# An antibody Fv against an Echinicola HPt domain

The binder covers a mostly helical surface of an HPt domain-containing protein from Echinicola. Aromatic, leucine and methionine side chains form a hydrophobic patch there, accompanied by polar and charged residues. Every structure and outcome described here is computed by a model, and none comes from a binding experiment.

Target sequence: MYELINKDVIFQFLGDDPELIRPMLEMVMNNNLTELDELDSLFDEGNYEEVRIKVHKAKSAMGYVGASSTKKMLQEIEKDVPNIYPQNITALKADIEIIKREISDFLGTLS

Starting Fv: VH: QVQLVQSGAEVKKPGASVKVSCKAFGYTFTSHEIHWVRQAPGQGLEWVGWINPNSGETNYAQKFQGRVTMTRDTSISTAYMELSRLRSDDTAVYYCARLEQLFRTGTIWGQGTMVTVSS VL: DIQMTQSPSSVSASVGDRVTIACRASELFGLFLNWYQQRPGKAPQLLIYAASRLQSGVPSRFSGSGSGTDFTLTINSLQPEDFATYYCQQSFDESFTFGGGTKLEIK

This is the structural model for those sequences.
């Protein structure tokens, strides 16, 4: 049982073939979640549009791994980056760390 | 048996609104998003947006933000798309559909509703 | 919204020919790609989902390939019923944008 991701949702969207699931989840970790590491610097530069773009892509990825609470947080940030990002970034970073560990663990169960 | 049935053709003047209906048969209406896709004469398919019939949540293509409203009535398994401030370039066939999302399968298209906007 | 670029916009071919249609996306989205066939005056019909999986009832002369941003529909040994317009469509970012279409005409 995972705290943030949902394996039933993963199977619903990605099917049950490890050869399909693994590259899709690796793309989430290596692309969608890694881009979120850039958010603080983009925000500090005032580049709110680029923050919104990366948040939007991550929101979609969270839907496919069943991370519904994290998806909802990203939706709120997307609506109003200047005001909502500062309120949520600490919680978002905590979620990302948990989700990365949970995806890695899930991939390990596929063997 | 599973199908989406749309309301009939409409002729409208510029500046008016049109509301197209889409009734679902043969499946649990709230189980899938209903998409709206339009096609102008001789042109390609253009995604307008979707509605989640269970929650009422909507997502509209950027081009239609502010002019389109999607609603539903779960008691009669019917989705609606309303497009306001019509222009001649809104002349198109409007389809409702369930669309595939990776392995969430079950694609169905309605028969289409011709909307003609002319002065 | 993810932009989908389809090429060619039209192609003339004969029965028996092999045709390849390309679809390119503006962003990575994995295998969230569908192919549709549309005959004149009809609603589109799904041919391929998940980039490469044939929909039930679709003849094996149709195949799809690709991942990431570059996808291909191939039709081997064209039949008369294959003369139609073909669309790719992405479903990754909750906006379901379509390619511009490829009209396949009889030569």
């Amino acid at each position: 049982m995972y705290e943030l991701i949902n394996k039933d949702v993963i199977f619903q969207f990605l099917g049950d073939d490890p050869e399909l699931i693994r590259p899709m989840l690796e793309m989430v970790m290596n692309n969608n979640l890694t881009e979120l590491d850039e958010l603080d610097s983009l925000f500090d530069e005032g580049n709110y549009e680029e923050v919104r773009i990366k948040v939007h892509k991550a929101k979609s990825a969270m839907g496919y791994v069943g991370a519904s609470s994290t998806k909802k947080m990203l939706q709120e940030i997307e609506k109003d980056v200047p005001n909502i990002y500062p309120q949520n970034i600490t919680a978002l970073k905590a979620d990302i760390e948990i989700i990365k560990r949970e995806i890695s663990d899930f991939l390990g169960t596929l063997s | 048996q599973v199908q989406l049935v749309q309301s009939g053709a409409e002729v409208k003047k510029p500046g008016a609104s049109v509301k197209v209906s889409c009734k679902a048969f043969g499946y649990t209406f709230t189980s899938h998003e209903i998409h709206w896709v339009r096609q102008a004469p001789g042109q390609g398919l253009e995604w307008v947006g979707w509605i989640n019939p269970n929650s009422g949540e909507t997502n509209y293509a950027q081009k239609f933000q502010g002019r389109v409203t999607m609603t539903r009535d779960t008691s009669i398994s019917t989705a609606y798309m309303e497009l306001s401030r019509l222009r001649s370039d809104d002349t198109a066939v409007y389809y409702c559909a369930r669309l595939e999302q990776l392995f969430r399968t079950g694609t169905i298209w309605g028969q289409g509703t011709m909307v003609t906007v002319s002065s | 919204d993810i932009q989908m670029t389809q090429s060619p916009s039209s192609v003339s071919a004969s029965v028996g020919d092999r045709v390849t249609i390309a679809c390119r996306a503006s962003e990575l989205f994995g295998l969230f790609l569908n192919w549709y066939q549309q005959r004149p005056g009809k609603a589109p019909q799904l041919l391929i989902y998940a980039a490469s999986r044939l929909q039930s009832g679709v003849p094996s002369r149709f195949s799809g390939s690709g991942s990431g941003t570059d996808f291909t529909l191939t039709i081997n040994s064209l039949q008369p019923e294959d003369f139609a317009t073909y669309y790719c469509q992405q479903s990754f970012d909750e906006s379901f944008t379509f390619g511009g279409g490829t009209k396949l005409e009889i030569k």

Numbering runs sequentially along each chain rather than by an antibody scheme. Binder residues are marked VH or VL, and unmarked residues belong to the target. Each candidate is made from, and compared with, the parent sequence, the best design so far.

## CDR-H3 and the light chain around Phe13 and Tyr64

At the start, CDR-H3 lies against Phe13, Leu14, Gly15 and Leu20. The light chain covers Leu20, Met24, Met27 and Ser60, and both chains meet at Tyr64.

The first candidate, VH Q101W with VL F32M, scores about level with the starting Fv. Tryptophan, like glutamine, rests against Phe13 and Tyr64 and hydrogen-bonds to Tyr64, while methionine takes over the phenylalanine's packing with Met24 and Tyr64. VL Phe92 loses Ser60, but both new side chains appear to fill the old roles.

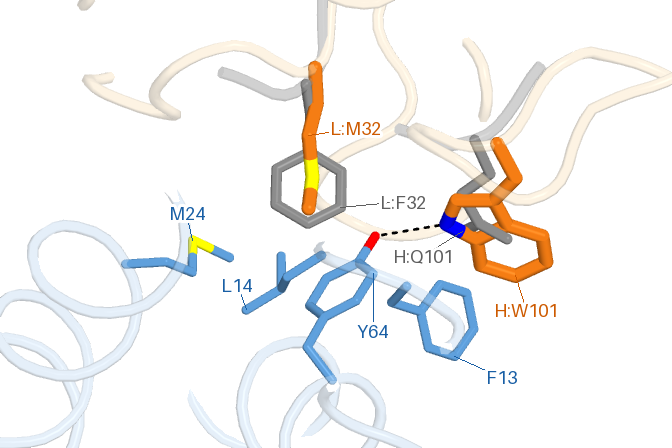
VL F32M and VH Q101W are shown with old side chains gray, new ones orange, and target Phe13, Leu14, Met24 and Tyr64 blue. Here and below, any dashes link polar atoms that lie close in one sampled model; the text goes by what most predictions agree on, which may be fewer bonds.

With VH R104L and VL F92A, predicted affinity falls. In the parent, VH Arg104 lies against Phe13, and VL Phe92 covers Met27, Ser60 and Tyr64. Alanine is probably too small to replace that ring, but the model cannot place this candidate reliably, so its contacts are unknown.

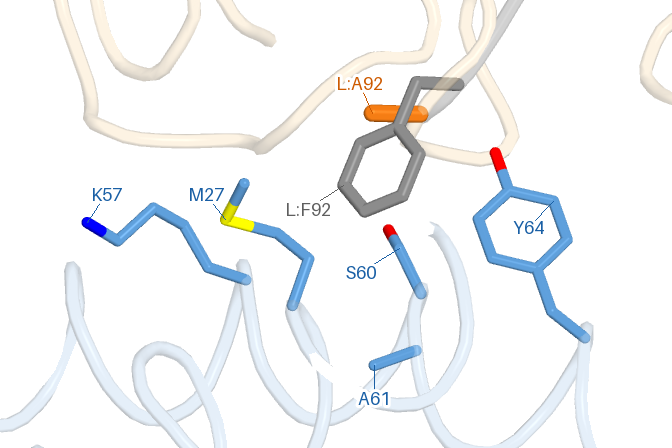
VL F92A is shown with target Met27, Lys57, Ser60, Ala61 and Tyr64.

Combining VH L102P, VH R104K and VL F92Y gives a poorer predicted binder, with no dependable binding geometry. Lysine keeps the charge and tyrosine the ring, whereas proline constrains the backbone where leucine packed against Phe13 and Leu14. Any of the three could be responsible.

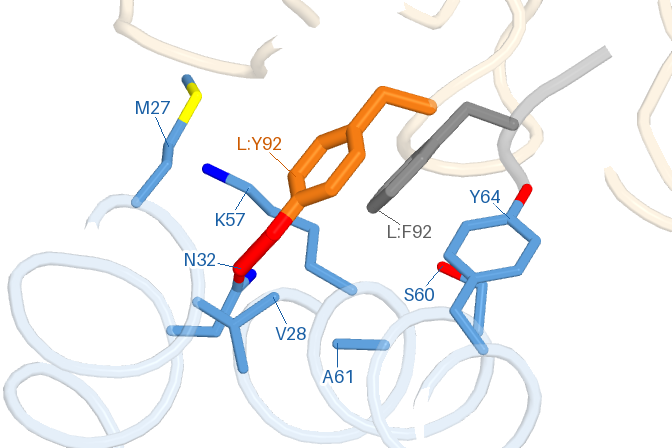
VL F92Y appears among target residues including Met27, Asn32 and Tyr64.

The pair VH R104N and VL L31G scores below the parent sequence. It shortens the side chain that met Phe13 and removes the one that met Leu20. Lost hydrophobic contact is a plausible cause, although the modelled complex is too uncertain to show it.

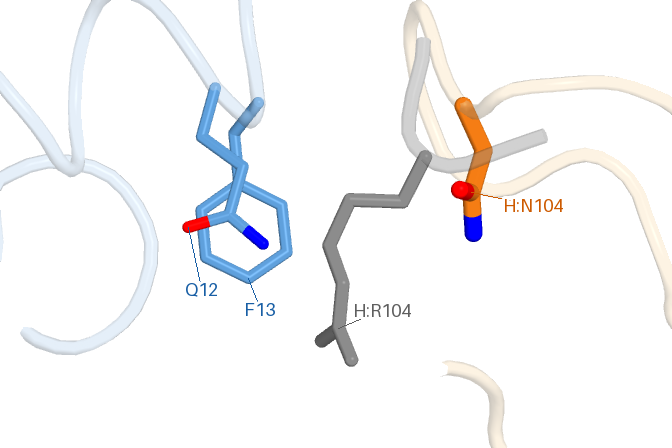
VH R104N is drawn beside target Gln12 and Phe13.

VL R53L with VL F92L is predicted to bind worse. VL Arg53 originally leans on Leu20, and VL Phe92 on Met27, Ser60 and Tyr64. Leucine might seem suited to both places, but no reliable arrangement emerges to explain the decline.

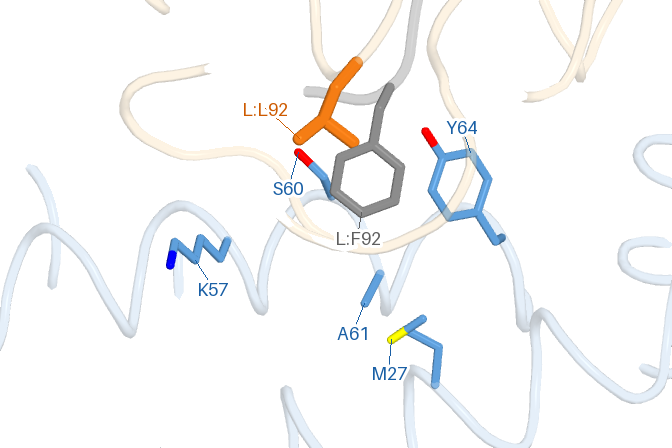
VL F92L is shown near target Met27, Ser60, Ala61 and Tyr64.

VH E57Y and VH Q101V leave predicted affinity about unchanged. VH Glu57 only grazed Gln75, and tyrosine finds no lasting partner. Valine still packs against Tyr64 but gives up the hydrogen bond and the Phe13 contact. VH Phe103 and VH Arg104 also stop packing against Phe13, and VL Phe92 against Ser60. In possible compensation, VL Ala50 meets Leu20 and VL Asp93 gains a backbone hydrogen bond to His56.

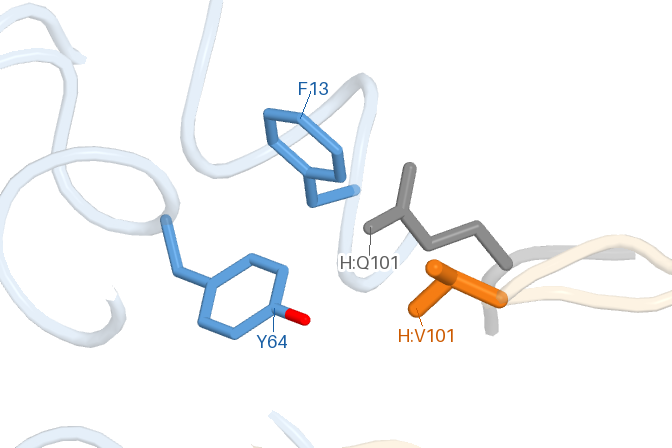
VH Q101V appears with target Phe13 and Tyr64.

A candidate carrying VH F103P and VL D93S scores on a par with the parent. Proline gives up the phenylalanine's backbone hydrogen bond with Phe13 and its packing against Phe13, Leu14, Gly15 and Leu20. The loop seems to adapt: VH Leu102 reaches Leu20, and VH Arg104 trades Phe13 for a hydrogen bond to the Gln12 backbone. VL residue 93 stays marginal.

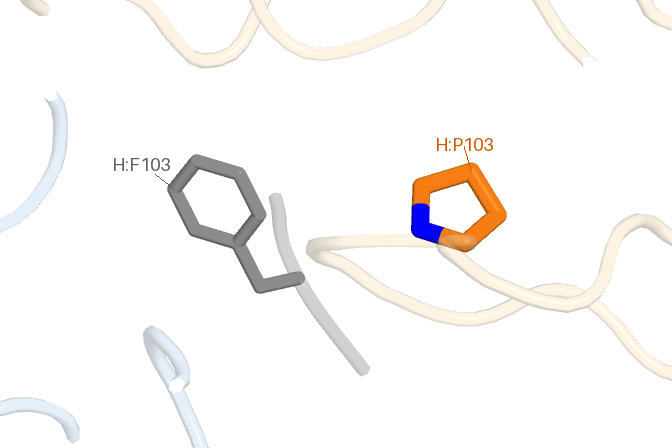
VH F103P is shown with the old binder laid onto the new pose and no target residue close enough to draw.

## CDR-L3 and its neighbours over Met24, Met27 and Tyr64

With VH E100K and VL S91T, predicted affinity rises, and both enter the parent sequence. Neither residue at VH position 100 holds a steady target contact, and threonine keeps serine's backbone hydrogen bond to Tyr64. The contacts do not explain the gain; reversed charge or a stiffer loop might.

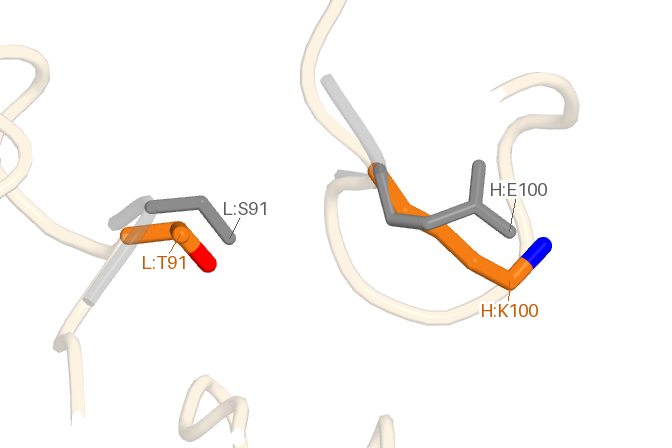
VL S91T and VH E100K are shown, with no target residue near enough to include.

VH L102P plus VL F92Y is inferior by the score to this new parent. Tyrosine keeps Met27 and the backbone bond to Tyr64 and adds a hydrogen bond to Asn32, but stops packing against Tyr64. Proline only brushes Phe13, where leucine packed. Hydrogen bonds from VH Gln101 to Tyr64 and VH Phe103 to Phe13 vanish, while VL Leu31 gains Pro23. The losses at the target's aromatic residues apparently outweigh the additions.

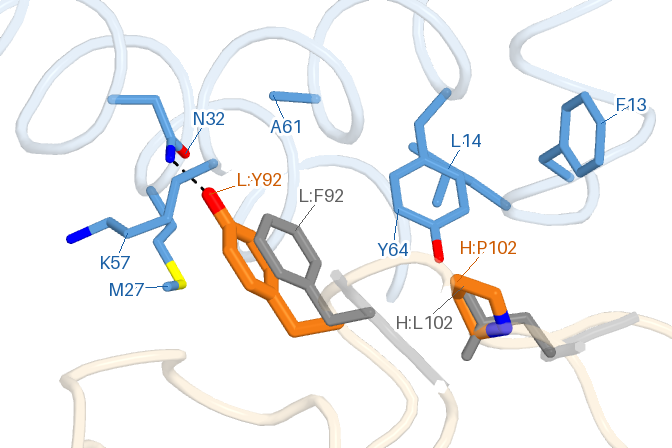
VL F92Y and VH L102P appear with target residues including Phe13, Met27, Asn32 and Tyr64.

Together, VL F32V, F92L and D93E are predicted to bind about as well as the parent. Valine keeps Met24 and exchanges Tyr64 for Phe13, leucine retains only packing with Tyr64, and glutamate loses aspartate's backbone bond to His56. Hydrogen bonds to Tyr64 from VH Gln101 and VL residues 91 and 92 also go, as does VH Leu102's contact with Phe13. These losses leave the even result unexplained.

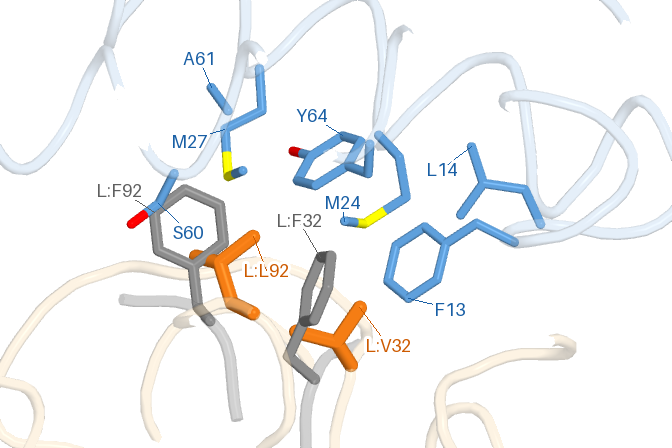
VL F92L and F32V are drawn with target residues including Phe13, Met24, Met27 and Tyr64.

VL F32M with VL T91S scores below the parent. Methionine still meets Met24 and Tyr64, serine keeps the backbone bond to Tyr64, and VL Glu94 gains Ser60, so the contacts offer no clear cause. Since VL F32M was earlier part of a neutral pair, suspicion falls tentatively on the loss of threonine.

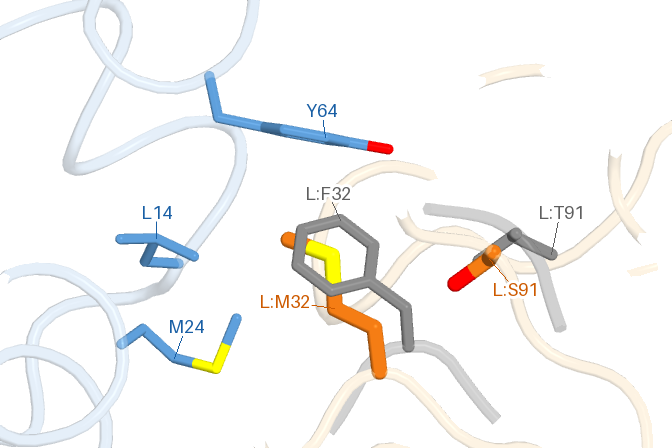
VL F32M and T91S are shown with target Leu14, Met24 and Tyr64.

After VL F32I and R53N, predicted affinity falls. Isoleucine preserves packing with Met24 and Tyr64, and VH Leu102 gains Tyr64. However, VL Arg53 forms a salt bridge with Asp17 in this parent, and the shorter, neutral asparagine has no stable contact. Losing that charge pair may contribute.

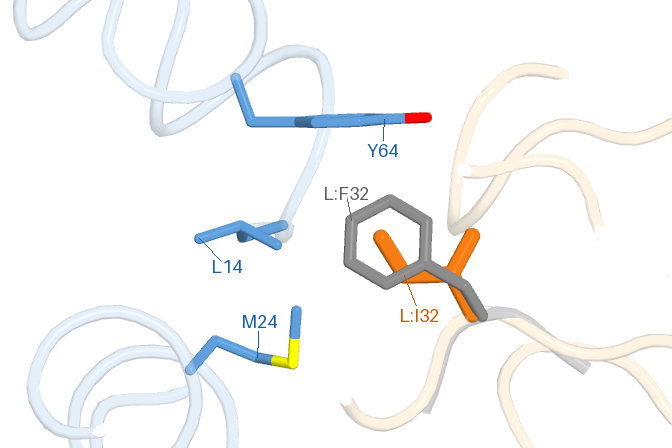
VL F32I appears beside target Leu14, Met24 and Tyr64.

## CDR-L1 and CDR-L3 toward His56 and Lys57

VL E27Q with VL T91I is superior by the score and becomes the parent sequence. Glutamine gives up glutamate's salt bridge and merely skims Lys57, while isoleucine keeps the backbone bond to Tyr64. New packing joins VH Gln101 to Gln12, VH Arg104 to Tyr64 and VL Phe32 to Leu14. VH Gln101 and VL Phe92 lose their hydrogen bonds to Tyr64, and VH Leu102 leaves Phe13. The benefit may lie in this wider repacking, which cannot be assigned to either substitution alone.

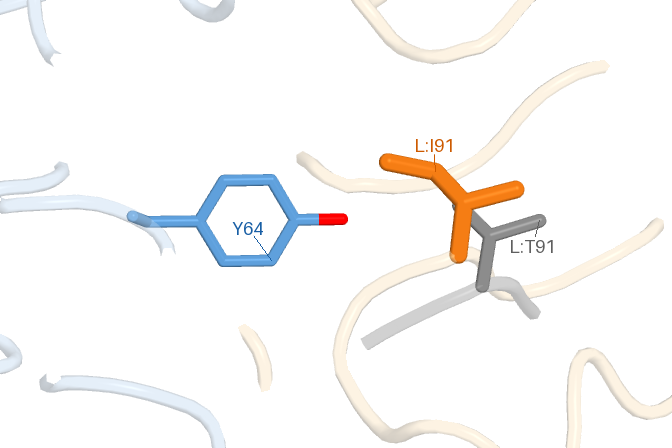
VL T91I is shown next to target Tyr64.

The combination VL F29N, I91T and D93G is predicted to bind far worse. Asparagine replaces a ring that lightly touched Met24 and Met27, and only grazes Met27. The backbone bond to Tyr64 moves from VL residue 91 to VL Gly93. CDR-H3 loses packing contacts with Gln12, Leu14 and Tyr64, though it gains Gly15 and a hydrogen bond to Tyr64. Glycine's flexibility may unsettle CDR-L3.

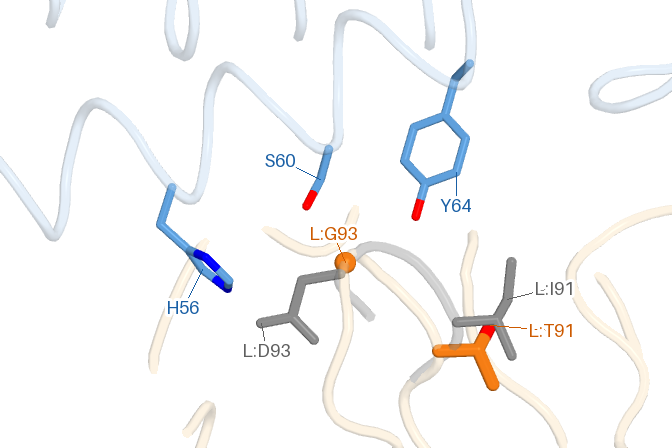
VL D93G and I91T appear with target His56, Ser60 and Tyr64.

VL F29V and I91T make a poorer predicted binder. Valine keeps only a faint contact with Met27, and threonine loses the backbone bond to Tyr64. The packing recently gained by VH Gln101, VH Arg104 and VL Phe32 disappears. New contacts of VH Leu102 with Phe13, VH Phe103 with Gly15 and VL Leu28 with Asn31 seem insufficient to replace it.

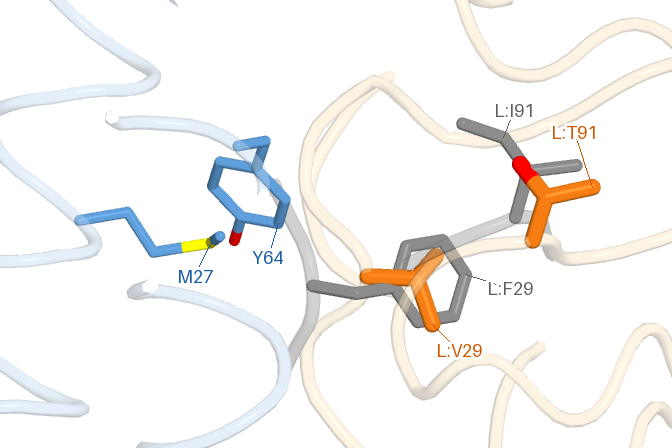
VL F29V and I91T are drawn with target Met27 and Tyr64.

VH L102R, VL Q27E and VL F92D together score far below the parent, and their placement on the target is unresolved. Charges replace the leucine against Leu14, the glutamine near Lys57 and the phenylalanine against Met27, Ser60, Ala61 and Tyr64. Burying charge on a hydrophobic surface is costly, which is a likely explanation.

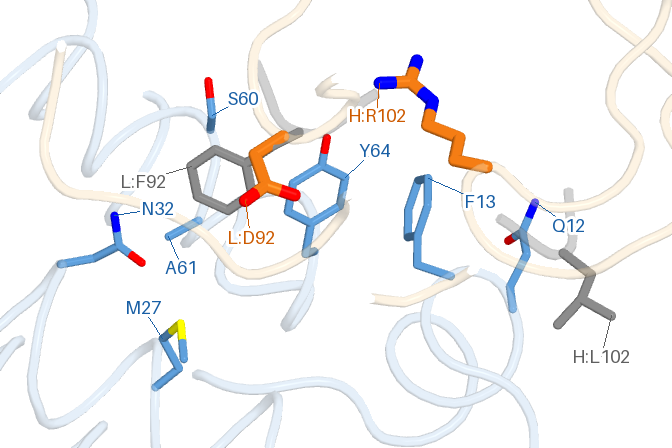
VL F92D and VH L102R appear with target residues including Phe13, Met27 and Tyr64.

With VL F29V, I91T and S95P, predicted affinity rises, and all three are kept. Valine lightly touches Met24 and Met27, as phenylalanine did, and threonine retains the backbone bond to Tyr64. VH Phe103 gains Met24, and hydrogen bonds form from VH Arg104 to Tyr64 and VL Gln27 to Lys57, while VL Phe92 loses Ser60. The first two substitutions alone scored below this same parent, so VL S95P makes the difference. Neither serine nor proline steadily contacts the target, suggesting that proline acts by shaping CDR-L3.

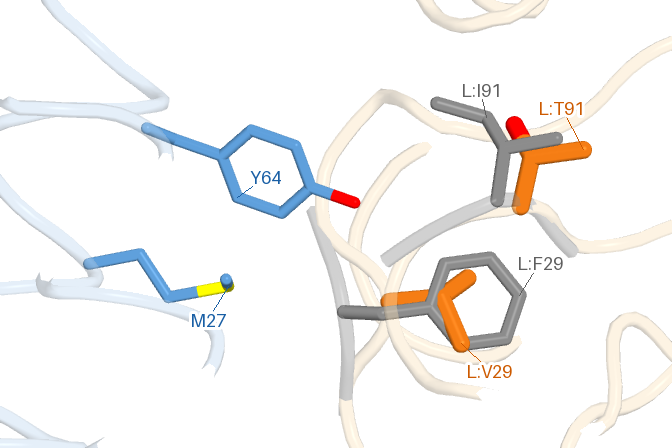
VL I91T and F29V are shown beside target Met27 and Tyr64.

## The interface as a whole

This last candidate is the best overall. It carries VH E100K and VL E27Q, F29V, S91T and S95P, has a confidently modelled interface, and is predicted to bind far better than the start.

Final Fv: VH: QVQLVQSGAEVKKPGASVKVSCKAFGYTFTSHEIHWVRQAPGQGLEWVGWINPNSGETNYAQKFQGRVTMTRDTSISTAYMELSRLRSDDTAVYYCARLKQLFRTGTIWGQGTMVTVSS VL: DIQMTQSPSSVSASVGDRVTIACRASQLVGLFLNWYQQRPGKAPQLLIYAASRLQSGVPSRFSGSGSGTDFTLTINSLQPEDFATYYCQQTFDEPFTFGGGTKLEIK

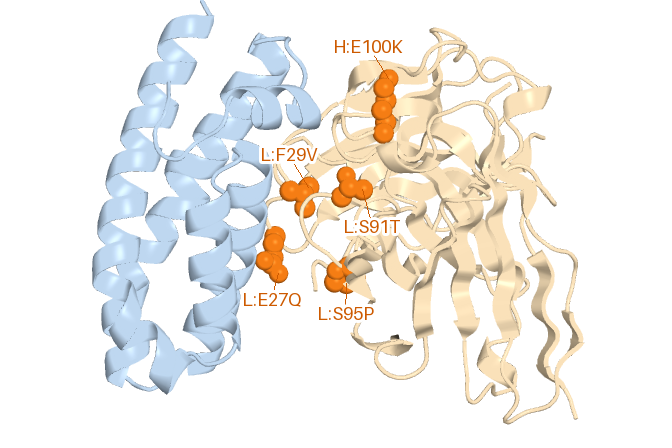
The final complex has the target pale blue, the binder pale orange, and side chains that differ from the start as orange spheres.

The predictions favor hydrophobic cover for the central patch: VH Leu102 on Leu14, VH Phe103 on Leu14, Leu20 and Met24, VL Leu31 on Leu20 and Met24, and VL Phe32 and VL Phe92 around Met24 and Tyr64, the latter also reaching Met27. The long side chain of VH Arg104 spans Phe13 and Tyr64, and backbone hydrogen bonds secure Gln12, Phe13 and Tyr64. VH positions 101 and 103 and VL position 32 tolerate alternatives in some combinations.

Around the patch, the favored design offers polar partners: VL Arg53 for Asp17 and Glu19, VL Gln27 for Lys57, and VL Asp93 for His56 and Ser60. Within CDR-L3, the predictions favor a beta-branched residue at VL position 91, and proline at VL position 95 alongside VL Val29 and VL Thr91.

They argue against proline or charge at VH position 102, alanine, tyrosine or aspartate at VL position 92, glycine at VL positions 31 and 93, and replacing VH Arg104 or VL Arg53. Each of these cautions comes from combined substitutions and may depend on the surrounding sequence.